Client: What makes this site hard to bind? The target is an HPt domain-containing protein from Legionella, and the binder is a 75-residue, three-helix minibinder.
Target sequence: MNDVFTKPANLQLIHTLIETYFSNPSLPKNETVEKAPTSLGTDLPPTEAELFQLEQFALLDWEEGIKNCGGNESLLKEMLTLMISQELLSDLEQMKLAFSKQEFTTIEKIAHKIKGGCVYLGLTRIKYACQYVERYWKTGERKLFNQLYHQAVKTIEESCTYINDWLSKQ
Starting binder: MSSEKKLFAEFIEELQQVLEESGAGNEETIKKVFRIASRYIKKGNENFEHVIKLVLKVFLRRMAEKAEKEERESQ

Predicted structure:
Amino acid sequence: MNDVFTKPANLQLIHTLIETYFSNPSLPKNETVEKAPTSLGTDLPPTEAELFQLEQFALLDWEEGIKNCGGNESLLKEMLTLMISQELLSDLEQMKLAFSKQEFTTIEKIAHKIKGGCVYLGLTRIKYACQYVERYWKTGERKLFNQLYHQAVKTIEESCTYINDWLSKQ
Amino acid sequence: MSSEKKLFAEFIEELQQVLEESGAGNEETIKKVFRIASRYIKKGNENFEHVIKLVLKVFLRRMAEKAEKEERESQ
């Protein structure tokens, strides 16, 4: 670390720029309040049984992640490393805290965040696990929410173990 | 392909172009990178902002590593 990036003043500049450019509240909140176009609802499978068949989805769809990253393999590997070692662990911790407090709307928001990041990186099973949590909550139905929450937690934990092992063999 | 995945791929391509045209580790390059990221965040949703921040973390680390390597080679 030298010059521009390693000095405290330069790190402070980077931090300040992140706060300036990404803390702007002008981003619209897309709230889609739609009737379900399928039997269970928007972005949900046709049946309740299919909510729990995540094995059909890959833990890592490498080809999709590579395509989304413009063919940049090293970028995707570094993003996966950050996701499983920092972002997902933090989000999982917050989800578990919210669940213990019965703050289920908070879980919906966290699941939405996780879904969005995972879809770009080829983390398909996590993406669907979190999509089902978020979208089921939005239907107003509550019967299966606890099961979907626990499925998402398990899927995230299994995916992190899998991706960490996968990365170690690259 | 979804419009958000297309926007993400465009963001990655534009960011890579800036880094190829500019030297790593200078303030102007950092400002261009953040300006590009801000523009794309305004085009997407909050999930898009999250993934762009991850990309920025990766690129900032790469820029620091490149600057360190260039200094060693100039020794």
């Amino acid at each position: 670390m030298n010059d521009v990036f390693t000095k405290p003043a330069n790190l402070q500049l980077i931090h300040t720029l992140i706060e300036t450019y990404f803390s702007n509240p002008s981003l619209p909140k897309n709230e889609t309040v739609e009737k379900a176009p399928t039997s269970l609802g928007t972005d949900l499978p046709p049946t309740e049984a299919e909510l729990f068949q995540l094995e059909q989805f890959a833990l890592l769809d490498w080809e999709e992640g590579i395509k989304n990253c413009g063919g940049n393999e090293s970028l995707l590997k570094e993003m996966l490393t950050l996701m499983i070692s920092q972002e997902l662990l933090s989000d999982l911790e917050q989800m578990k805290l919210a669940f213990s407090k019965q703050e289920f709307t908070t879980i919906e928001k966290i699941a939405h965040k996780i879904k969005g990041g995972c879809v770009y990186l080829g983390l398909t099973r996590i993406k669907y696990a979190c999509q089902y949590v978020e979208r089921y909550w939005k239907t107003g139905e509550r019967k299966l929410f606890n099961q979907l929450y626990h499925q998402a937690v398990k899927t995230i934990e299994e995916s992190c173990t899998y991706i960490n092992d996968w990365l170690s063999k690259q | 392909m979804s419009s958000e995945k297309k926007l993400f791929a465009e963001f990655i391509e534009e960011l890579q172009q800036v880094l190829e045209e500019s030297g790593a580790g200078n303030e102007e390059t950092i400002k261009k990178v953040f300006r590009i990221a801000s523009r794309y965040i305004k085009k997407g949703n909050e999930n898009f902002e999250h993934v762009i921040k991850l990309v920025l973390k990766v690129f900032l680390r790469r820029m620091a590593e490149k600057a360190e390597k260039e200094e060693r080679e100039s020794q």

Consultant: The site mixes two chemistries. Greasy target residues such as Leu13, Ile14, Leu17, Ile18, Phe22, Met79 and Tyr120 want nonpolar partners, but acids (Glu64, Glu78, Glu87) and bases (His112, Lys113) lie among them. A binder has to bury the first group without stranding the second. Both the structures and the binding outcomes discussed here are computed estimates; none has been measured.

Client: Start with F34V, E46A and N47E together. Binder Phe34, on helix 2, packs against target Leu17, Ile18, Tyr21 and Phe22. On helix 3, Glu46 rests on His112, while Asn47 hydrogen-bonds to His112 and also touches Gly116. Is predicted binding diminished in this variant?

Consultant: No, it is essentially undiminished, though not improved, so the starting design remains the incumbent. Val34 keeps only Tyr21 and Phe22, and Ala46 has little contact left. Glu47 still packs on His112 and Gly116 and adds a salt bridge with Lys115. That new charge pair may offset the lost packing.

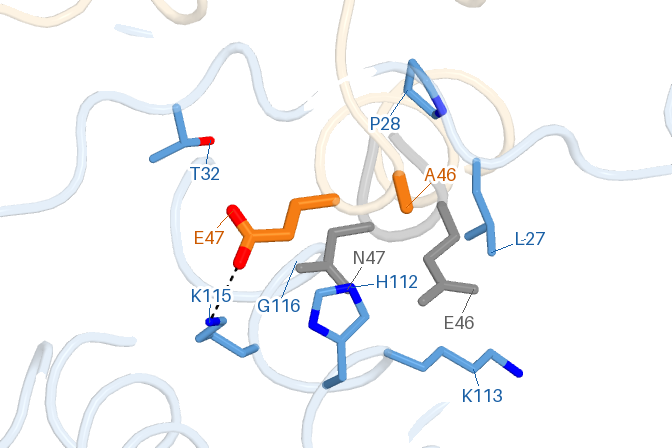
Close-up of N47E and E46A, with the old side chains in gray, the new ones in orange and target residues including His112, Lys115 and Gly116 in blue. The close-ups each come from a single predicted structure, whose polar contacts are dashed; the discussion ignores those that don't recur across predictions.

Client: Next, R35L, H50Q and R62H. Arg35 has no lasting target contact. His50 packs on Lys113, and Arg62 hydrogen-bonds to Ser74 and forms a salt bridge with Glu78. Predict the consequence for target engagement.

Consultant: Probably weaker engagement, so the incumbent stands. The model can't place this variant reliably, so its contacts can't be read. Losing Arg62's firm positive charge opposite Glu78 may contribute, but the three substitutions aren't separated.

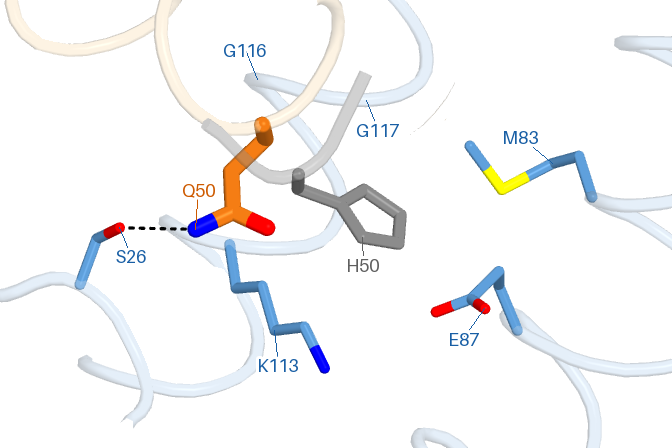
Close-up of H50Q, with target residues including Met83, Glu87 and Lys113.

Client: Now N47S with K57R, both on helix 3. Asn47 has the His112 and Gly116 contacts you described, and Lys57 forms a salt bridge with Glu87. Which bin: stronger binder, weaker binder or no change?

Consultant: Stronger binder, by a large predicted margin. Both substitutions carry forward in the new incumbent. Ser47 keeps only Gly116. Arg57 holds the Glu87 salt bridge, adds a hydrogen bond to Gln86, and packs on Ile14, His15, Ile18 and Leu82. The binder also shifts, and Lys53 gains a salt bridge with Glu19. Arginine's larger side chain, still positive, plausibly helps, though N47S came with it.

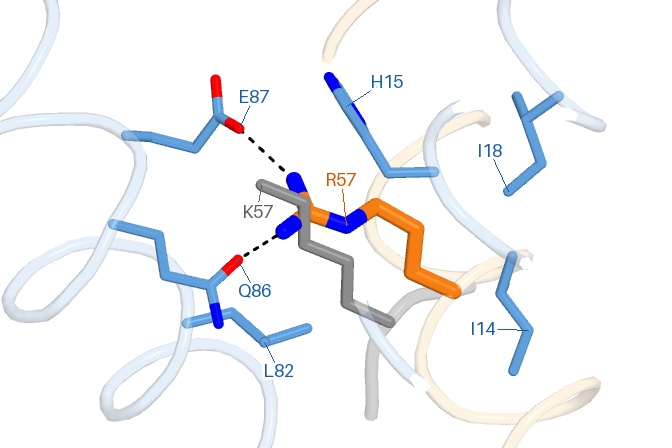
Close-up of K57R, with target residues including Ile14, Leu82, Gln86 and Glu87.

Client: On that incumbent, take S38V, E46Y and V58L. Ser38 is only marginally near Phe22, and Glu46 now lies close to Lys29. Val58 packs on Leu75 and Glu78. True or false: this changes predicted binding very little?

Consultant: False; it is expected to deteriorate severely, and the incumbent is kept. No trustworthy placement emerges, so there are no new contacts to interpret. Extra bulk at one or more of these positions may not fit, but which one matters is unresolved.

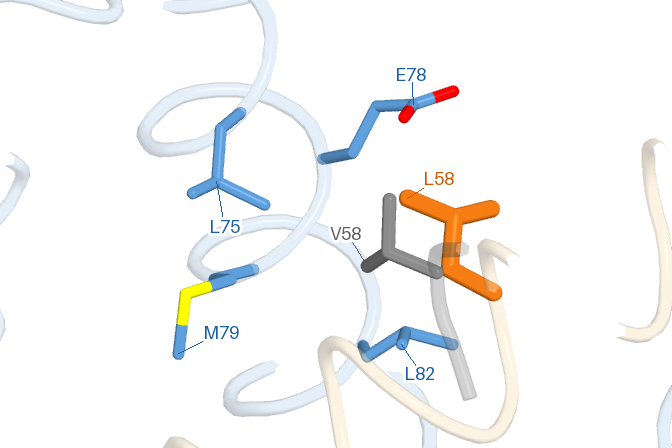
Close-up of V58L, laid onto the earlier design's pose, with target residues Leu75, Glu78, Met79 and Leu82.

Client: F8Q comes alone. Phe8, on helix 1, packs on Asn68, Cys69, Met79 and Tyr120. Is predicted binding gained or reduced?

Consultant: Reduced, and by a lot, so Phe8 stays. The model no longer settles on a binding pose. With a single substitution, the likely reason is clear: glutamine gives up the aromatic, nonpolar surface that Phe8 offers Met79 and Tyr120.

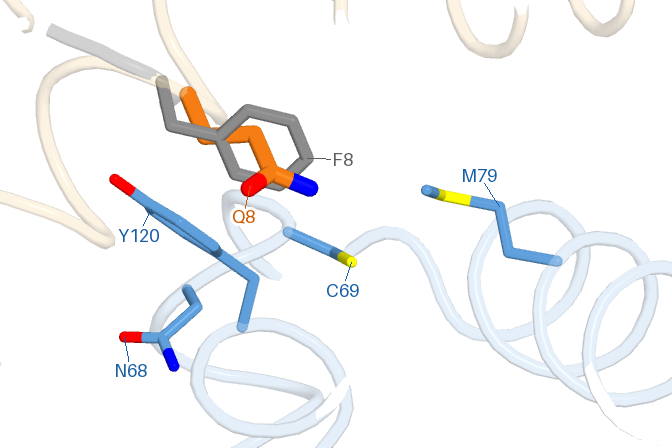
Close-up of F8Q, laid onto the earlier design's pose, with target residues Asn68, Cys69, Met79 and Tyr120.

Client: Then S22A, also alone. Ser22 is on helix 1, without a steady target contact. Does it reduce the predicted affinity?

Consultant: Yes, it reduces it, and the incumbent keeps Ser22. Ala22 touches nothing on the target either. Elsewhere, Arg62 gains a hydrogen bond to the backbone of Ser74, while Arg57 loses His15. Those changes don't explain the decline.

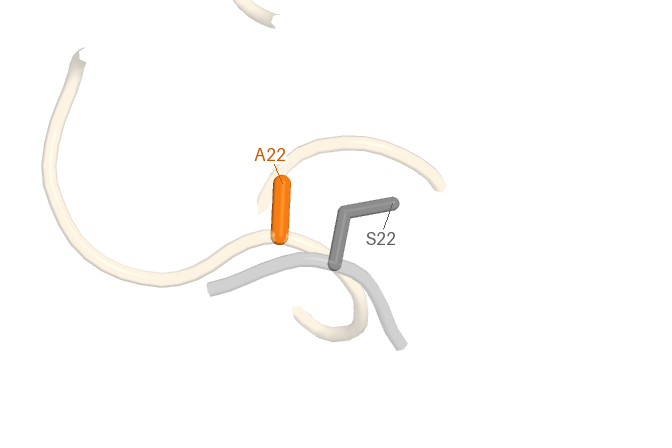
Close-up of S22A, where no target residue is near enough to be drawn.

Client: Consider N45Y, K53M and V58K. Asn45, in a loop, has slight contact with Lys29, Asn30 and Thr32. Lys53 packs on Ile18, Glu19 and Phe22 and pairs with Glu19's charge. Val58 sits on Leu75 and Glu78. Is binding diminished in this variant?

Consultant: Yes, it is predicted to be greatly diminished, so none of these is adopted. The pose is again unreliable. Met53 can't replace the charge pairing with Glu19, and Lys58 puts a charge beside nonpolar Leu75. Either might hurt, but they can't be told apart.

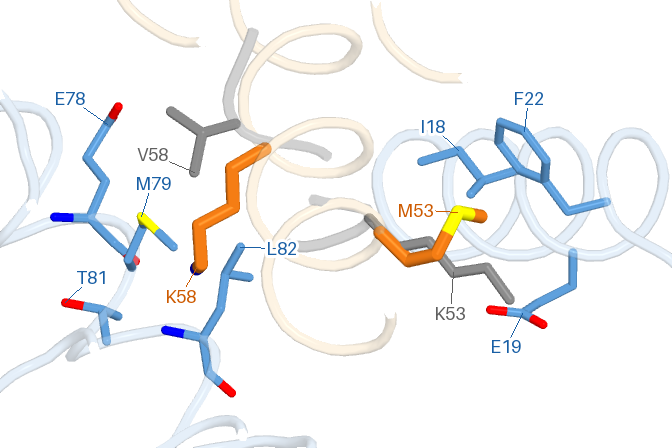
Close-up of V58K and K53M, laid onto the earlier design's pose, with target residues including Ile18, Glu19, Phe22 and Glu78.

Client: What about K5Q with V51I? Lys5, on helix 1, forms a salt bridge with Glu64 and packs on Asn68 and Tyr120. Val51, on helix 3, packs on Tyr120. Predict the consequence for engagement.

Consultant: Probably weaker engagement, leaving the incumbent in place. Gln5 hydrogen-bonds to Glu64 and Asn68, and Ile51 reaches Met79 and Leu121 as well as Tyr120. But the pose moves, and Lys53 loses Glu19. Swapping Lys5's charge for a neutral side chain is one plausible cost.

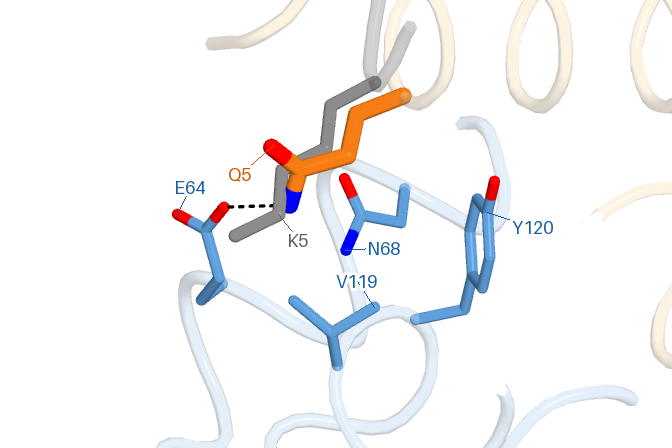
Close-up of K5Q, with target residues Glu64, Asn68, Val119 and Tyr120.

Client: R57I tests one of the carried-forward residues by itself. Arg57 packs on Ile14, His15, Ile18 and Leu82, and makes polar contacts with Gln86 and Glu87. Stronger, weaker or no change?

Consultant: Weaker binder, by a large predicted margin; Arg57 is retained. Ile57 keeps all four packing contacts but loses the hydrogen bond to Gln86 and the salt bridge with Glu87. The nonpolar contacts alone therefore seem insufficient here, and the lost charge pairing is the likeliest reason.

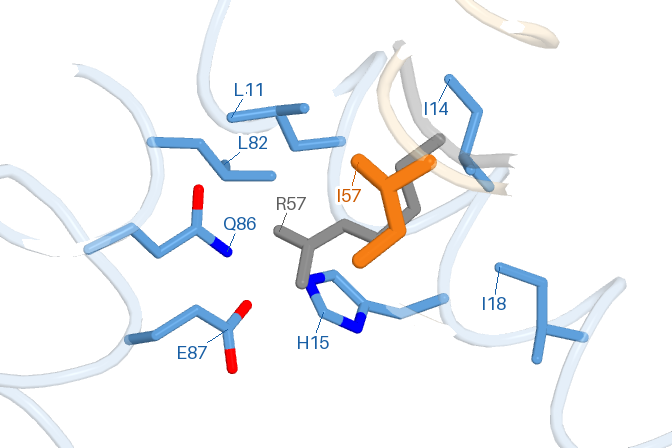
Close-up of R57I, with target residues including Ile14, Leu82, Gln86 and Glu87.

Client: K53R keeps the positive charge. Lys53 touches Ile18, Glu19 and Phe22, with a salt bridge to Glu19. True or false: this changes predicted binding very little?

Consultant: False; binding is predicted to deteriorate greatly, and Lys53 remains. Arg53 packs only on Phe22. The pose shifts too, costing Phe34 its contacts with Ile18 and Phe22. Arginine's larger size may disturb the fit, since the charge itself is unchanged.

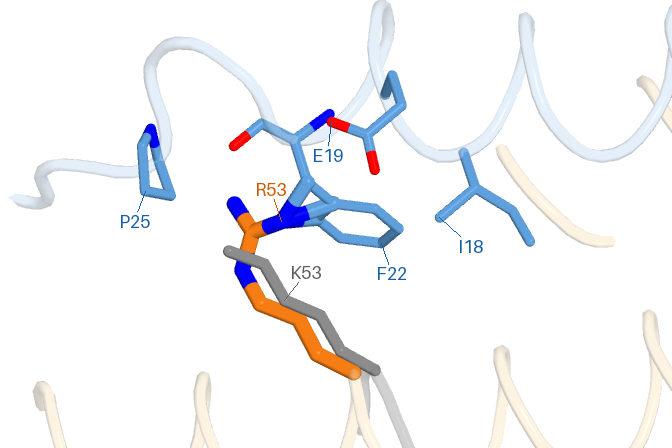
Close-up of K53R, with target residues Ile18, Glu19, Phe22 and Pro25.

Client: F8W and K53H now come together. Phe8 covers Asn68, Cys69, Met79 and Tyr120, and Lys53 has the contacts just described. Is binding gained or reduced?

Consultant: Reduced, again with a large predicted loss, and the incumbent is unchanged. The model finds no dependable pose. Trp8 is still aromatic but bulkier, while His53 is a weaker base than lysine. Either could be at fault, so this isn't a clean verdict on tryptophan.

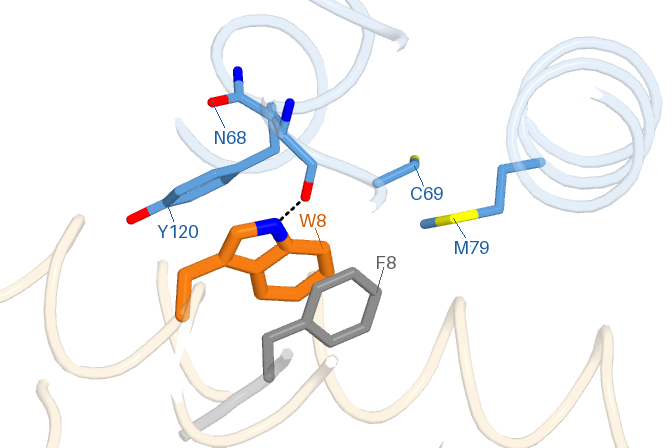
Close-up of F8W, with target residues Asn68, Cys69, Met79 and Tyr120.

Client: Take K5E, F48V and E68D. Lys5 pairs with Glu64 and packs on Asn68 and Tyr120. Phe48, on helix 3, packs on Tyr120, and Glu68, further along that helix, has no lasting contact. Does this reduce the predicted affinity?

Consultant: Yes, it reduces it severely, and nothing carries over. The placement is too uncertain to yield contacts. The likeliest problem is K5E, which sets a negative charge opposite Glu64's, but the group doesn't prove it.

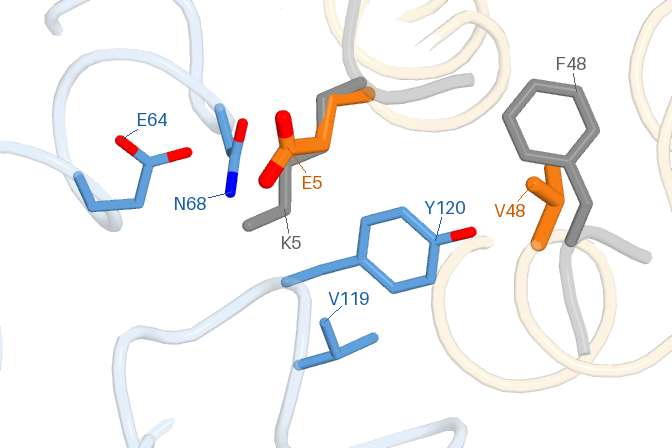
Close-up of K5E and F48V, with target residues Glu64, Asn68, Val119 and Tyr120.

Client: Next is E4G, F48V and V51I. Glu4, on helix 1, only grazes Tyr120, on which both Phe48 and Val51 pack. Is binding diminished in this variant?

Consultant: No; it is predicted to be enhanced, and all three substitutions enter the new incumbent. Gly4 makes a hydrogen bond to Tyr120 through its own backbone. Val48 has little contact left, whereas Ile51 packs on Met79, Tyr120 and Leu121. The pose shifts, so credit can't be divided, though the larger nonpolar Ile51 suits its greasy neighbors.

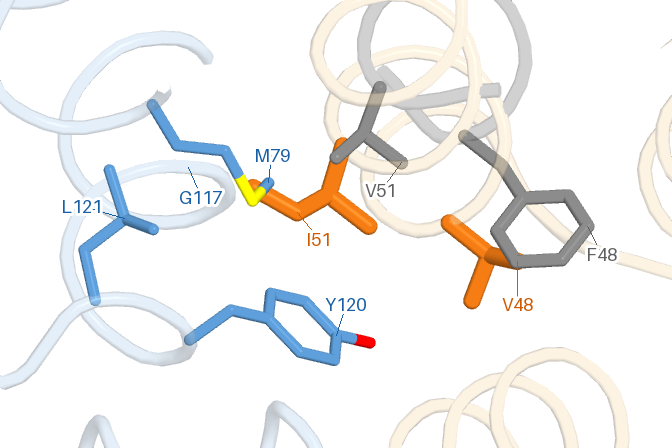
Close-up of V51I and F48V, with target residues Met79, Gly117, Tyr120 and Leu121.

Client: H50F is a single substitution on helix 3. His50 hydrogen-bonds to Glu87 and packs on Lys113. Predict the consequence for engagement.

Consultant: Probably stronger engagement, so Phe50 joins the incumbent. It packs on Met83, Glu87, Lys113 and Gly117. The broader nonpolar contact, especially with Met83, appears to outweigh the lost hydrogen bond, even though Leu60 and Met63 each give up a contact.

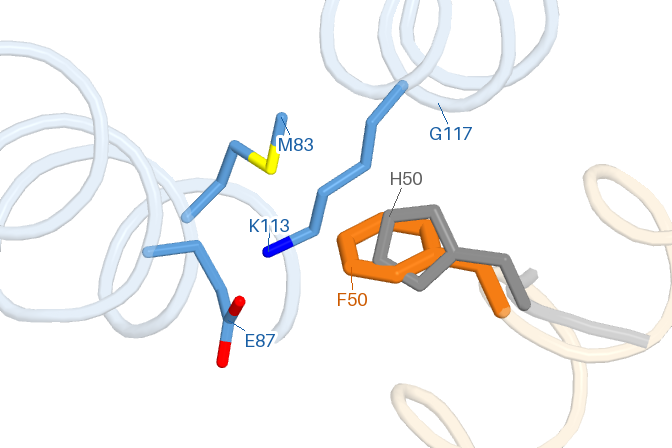
Close-up of H50F, with target residues Met83, Glu87, Lys113 and Gly117.

Client: Now K5Q, V33L and M63V. Lys5 pairs with Glu64 and packs on Tyr120. Val33, on helix 2, has no steady contact, and Met63, on helix 3, packs on Asn10 and Ile14. Which bin?

Consultant: Weaker binder, with a large predicted drop; the incumbent holds. Gln5 hydrogen-bonds to Glu64 and Asn68 and packs on Asn68 and Tyr120. Leu33 still touches nothing, and the shorter Val63 loses Met63's contacts. The pose also shifts. Losing Lys5's charge and Met63's reach may both matter.

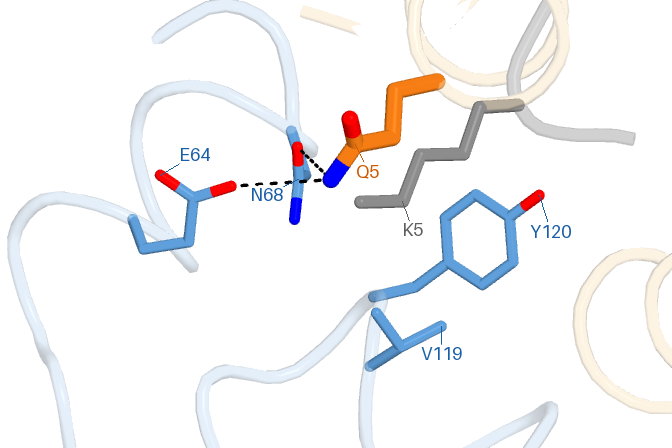
Close-up of K5Q in this variant, with target residues Glu64, Asn68, Val119 and Tyr120.

Client: Try I12V, E21R and A24T. Ile12, on helix 1, packs on Cys69. Glu21, on the same helix, and Ala24, in the loop after it, have no steady contacts. True or false: predicted binding changes very little?

Consultant: True. It comes out about level, so the incumbent stays as it is. Val12 packs on Leu75 instead of Cys69, and the other two new residues still make no steady contact. Valine is also nonpolar, which may be why the exchange is tolerated.

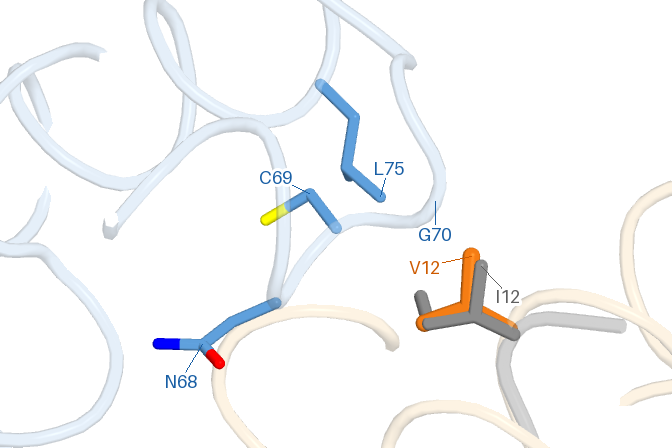
Close-up of I12V, with target residues Asn68, Cys69, Gly70 and Leu75.

Client: K5Q returns with F8Q and V55A. Lys5 pairs with Glu64 and packs on Tyr120. Phe8 packs on Asn68 and Tyr120, and Val55, on helix 3, on Met79. Is binding gained or reduced?

Consultant: Reduced, with a large predicted loss, so all three are left out. Gln5 hydrogen-bonds to Glu64, and Gln8's side chain does so to the backbone of Asn68. Ala55 still reaches Met79. Gly4's hydrogen bond to Tyr120 disappears. New polar contacts don't seem to make up for the lost aromatic ring and positive charge.

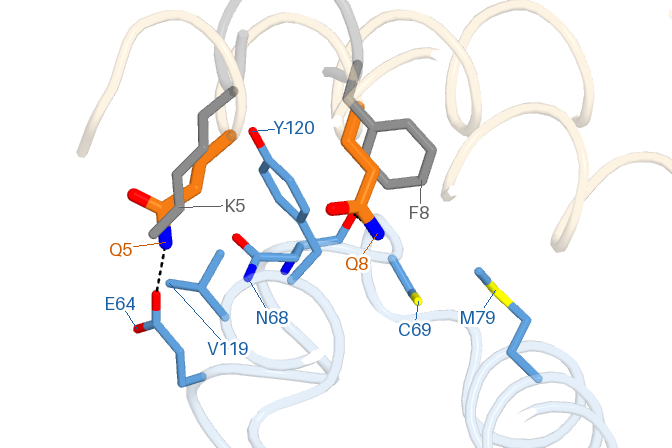
Close-up of K5Q and F8Q alongside V55A, with target residues including Glu64, Asn68, Met79 and Tyr120.

Client: And K5Q and F8Q with E65R? Lys5 and Phe8 have the contacts you just gave, while Glu65, on helix 3, has no steady one. Does this reduce the predicted affinity?

Consultant: Yes, it reduces it greatly, and the incumbent is unchanged. Arg65 forms a salt bridge with Glu78, and Gln5 hydrogen-bonds to Glu64 and Asn68. Gln8 packs only on Asn68, and Gly4's hydrogen bond is lost again. The added charge pair evidently doesn't rescue the variant; polar Gln8 is a likely reason.

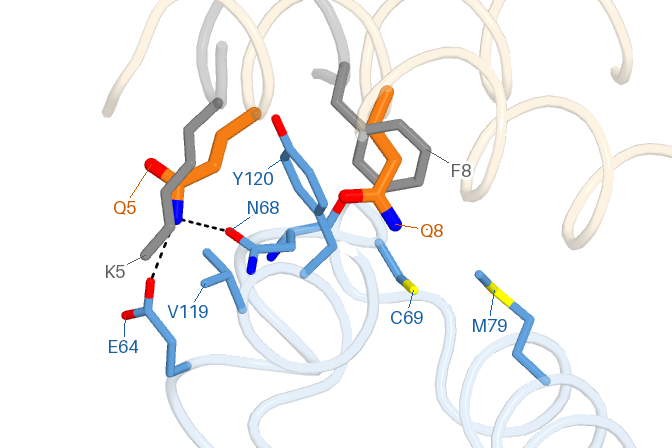
Close-up of K5Q and F8Q alongside E65R, with target residues including Glu64, Asn68, Met79 and Tyr120.

Client: So which design finishes on top?

Consultant: The incumbent from H50F. It carries E4G, N47S, F48V, H50F, V51I and K57R, and is predicted to bind far better than the starting design, with a confident modelled interface.
Final binder: MSSGKKLFAEFIEELQQVLEESGAGNEETIKKVFRIASRYIKKGNESVEFIIKLVLRVFLRRMAEKAEKEERESQ

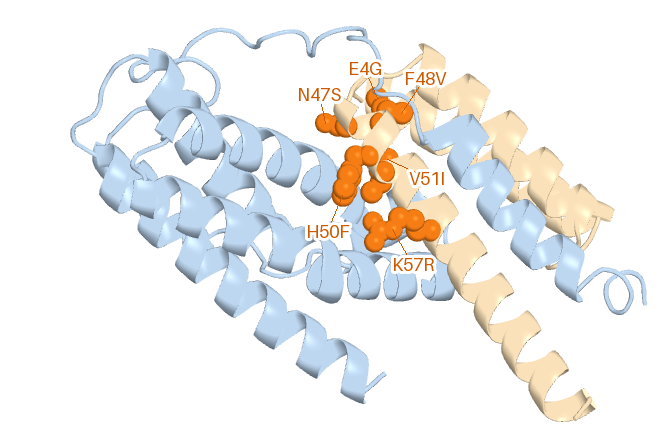
The whole final complex, with the target in pale blue, the binder in pale orange and the side chains that differ from the start as orange spheres.

Client: What, then, does this target want from a binder?

Consultant: The predictions favor an aromatic, nonpolar residue at position 8, against Asn68 and Tyr120; glutamine fails there even alone, and tryptophan hasn't been isolated. Position 57 wants arginine, which combines packing with polar contacts to Gln86 and Glu87; isoleucine supplies only the packing. Position 53 favors lysine, and even arginine costs a great deal. Phenylalanine suits position 50, near Met83.

Other lessons are less certain. Lysine at position 5 looks valuable opposite Glu64, since every variant replacing it does worse, but always alongside other substitutions. Isoleucine at 51 appears in both a weaker and a stronger variant, so its benefit depends on context or partners. Valine at 58 is best left alone, as leucine and lysine each appear only in failing groups. Position 47 seems more forgiving, and so does 12 if it stays nonpolar.

Above all, avoid trading buried nonpolar surface for polar groups, or dropping a charge that faces an opposite one. And don't assume that residues without target contacts are free to change: S22A is predicted to weaken binding for reasons the contacts don't reveal.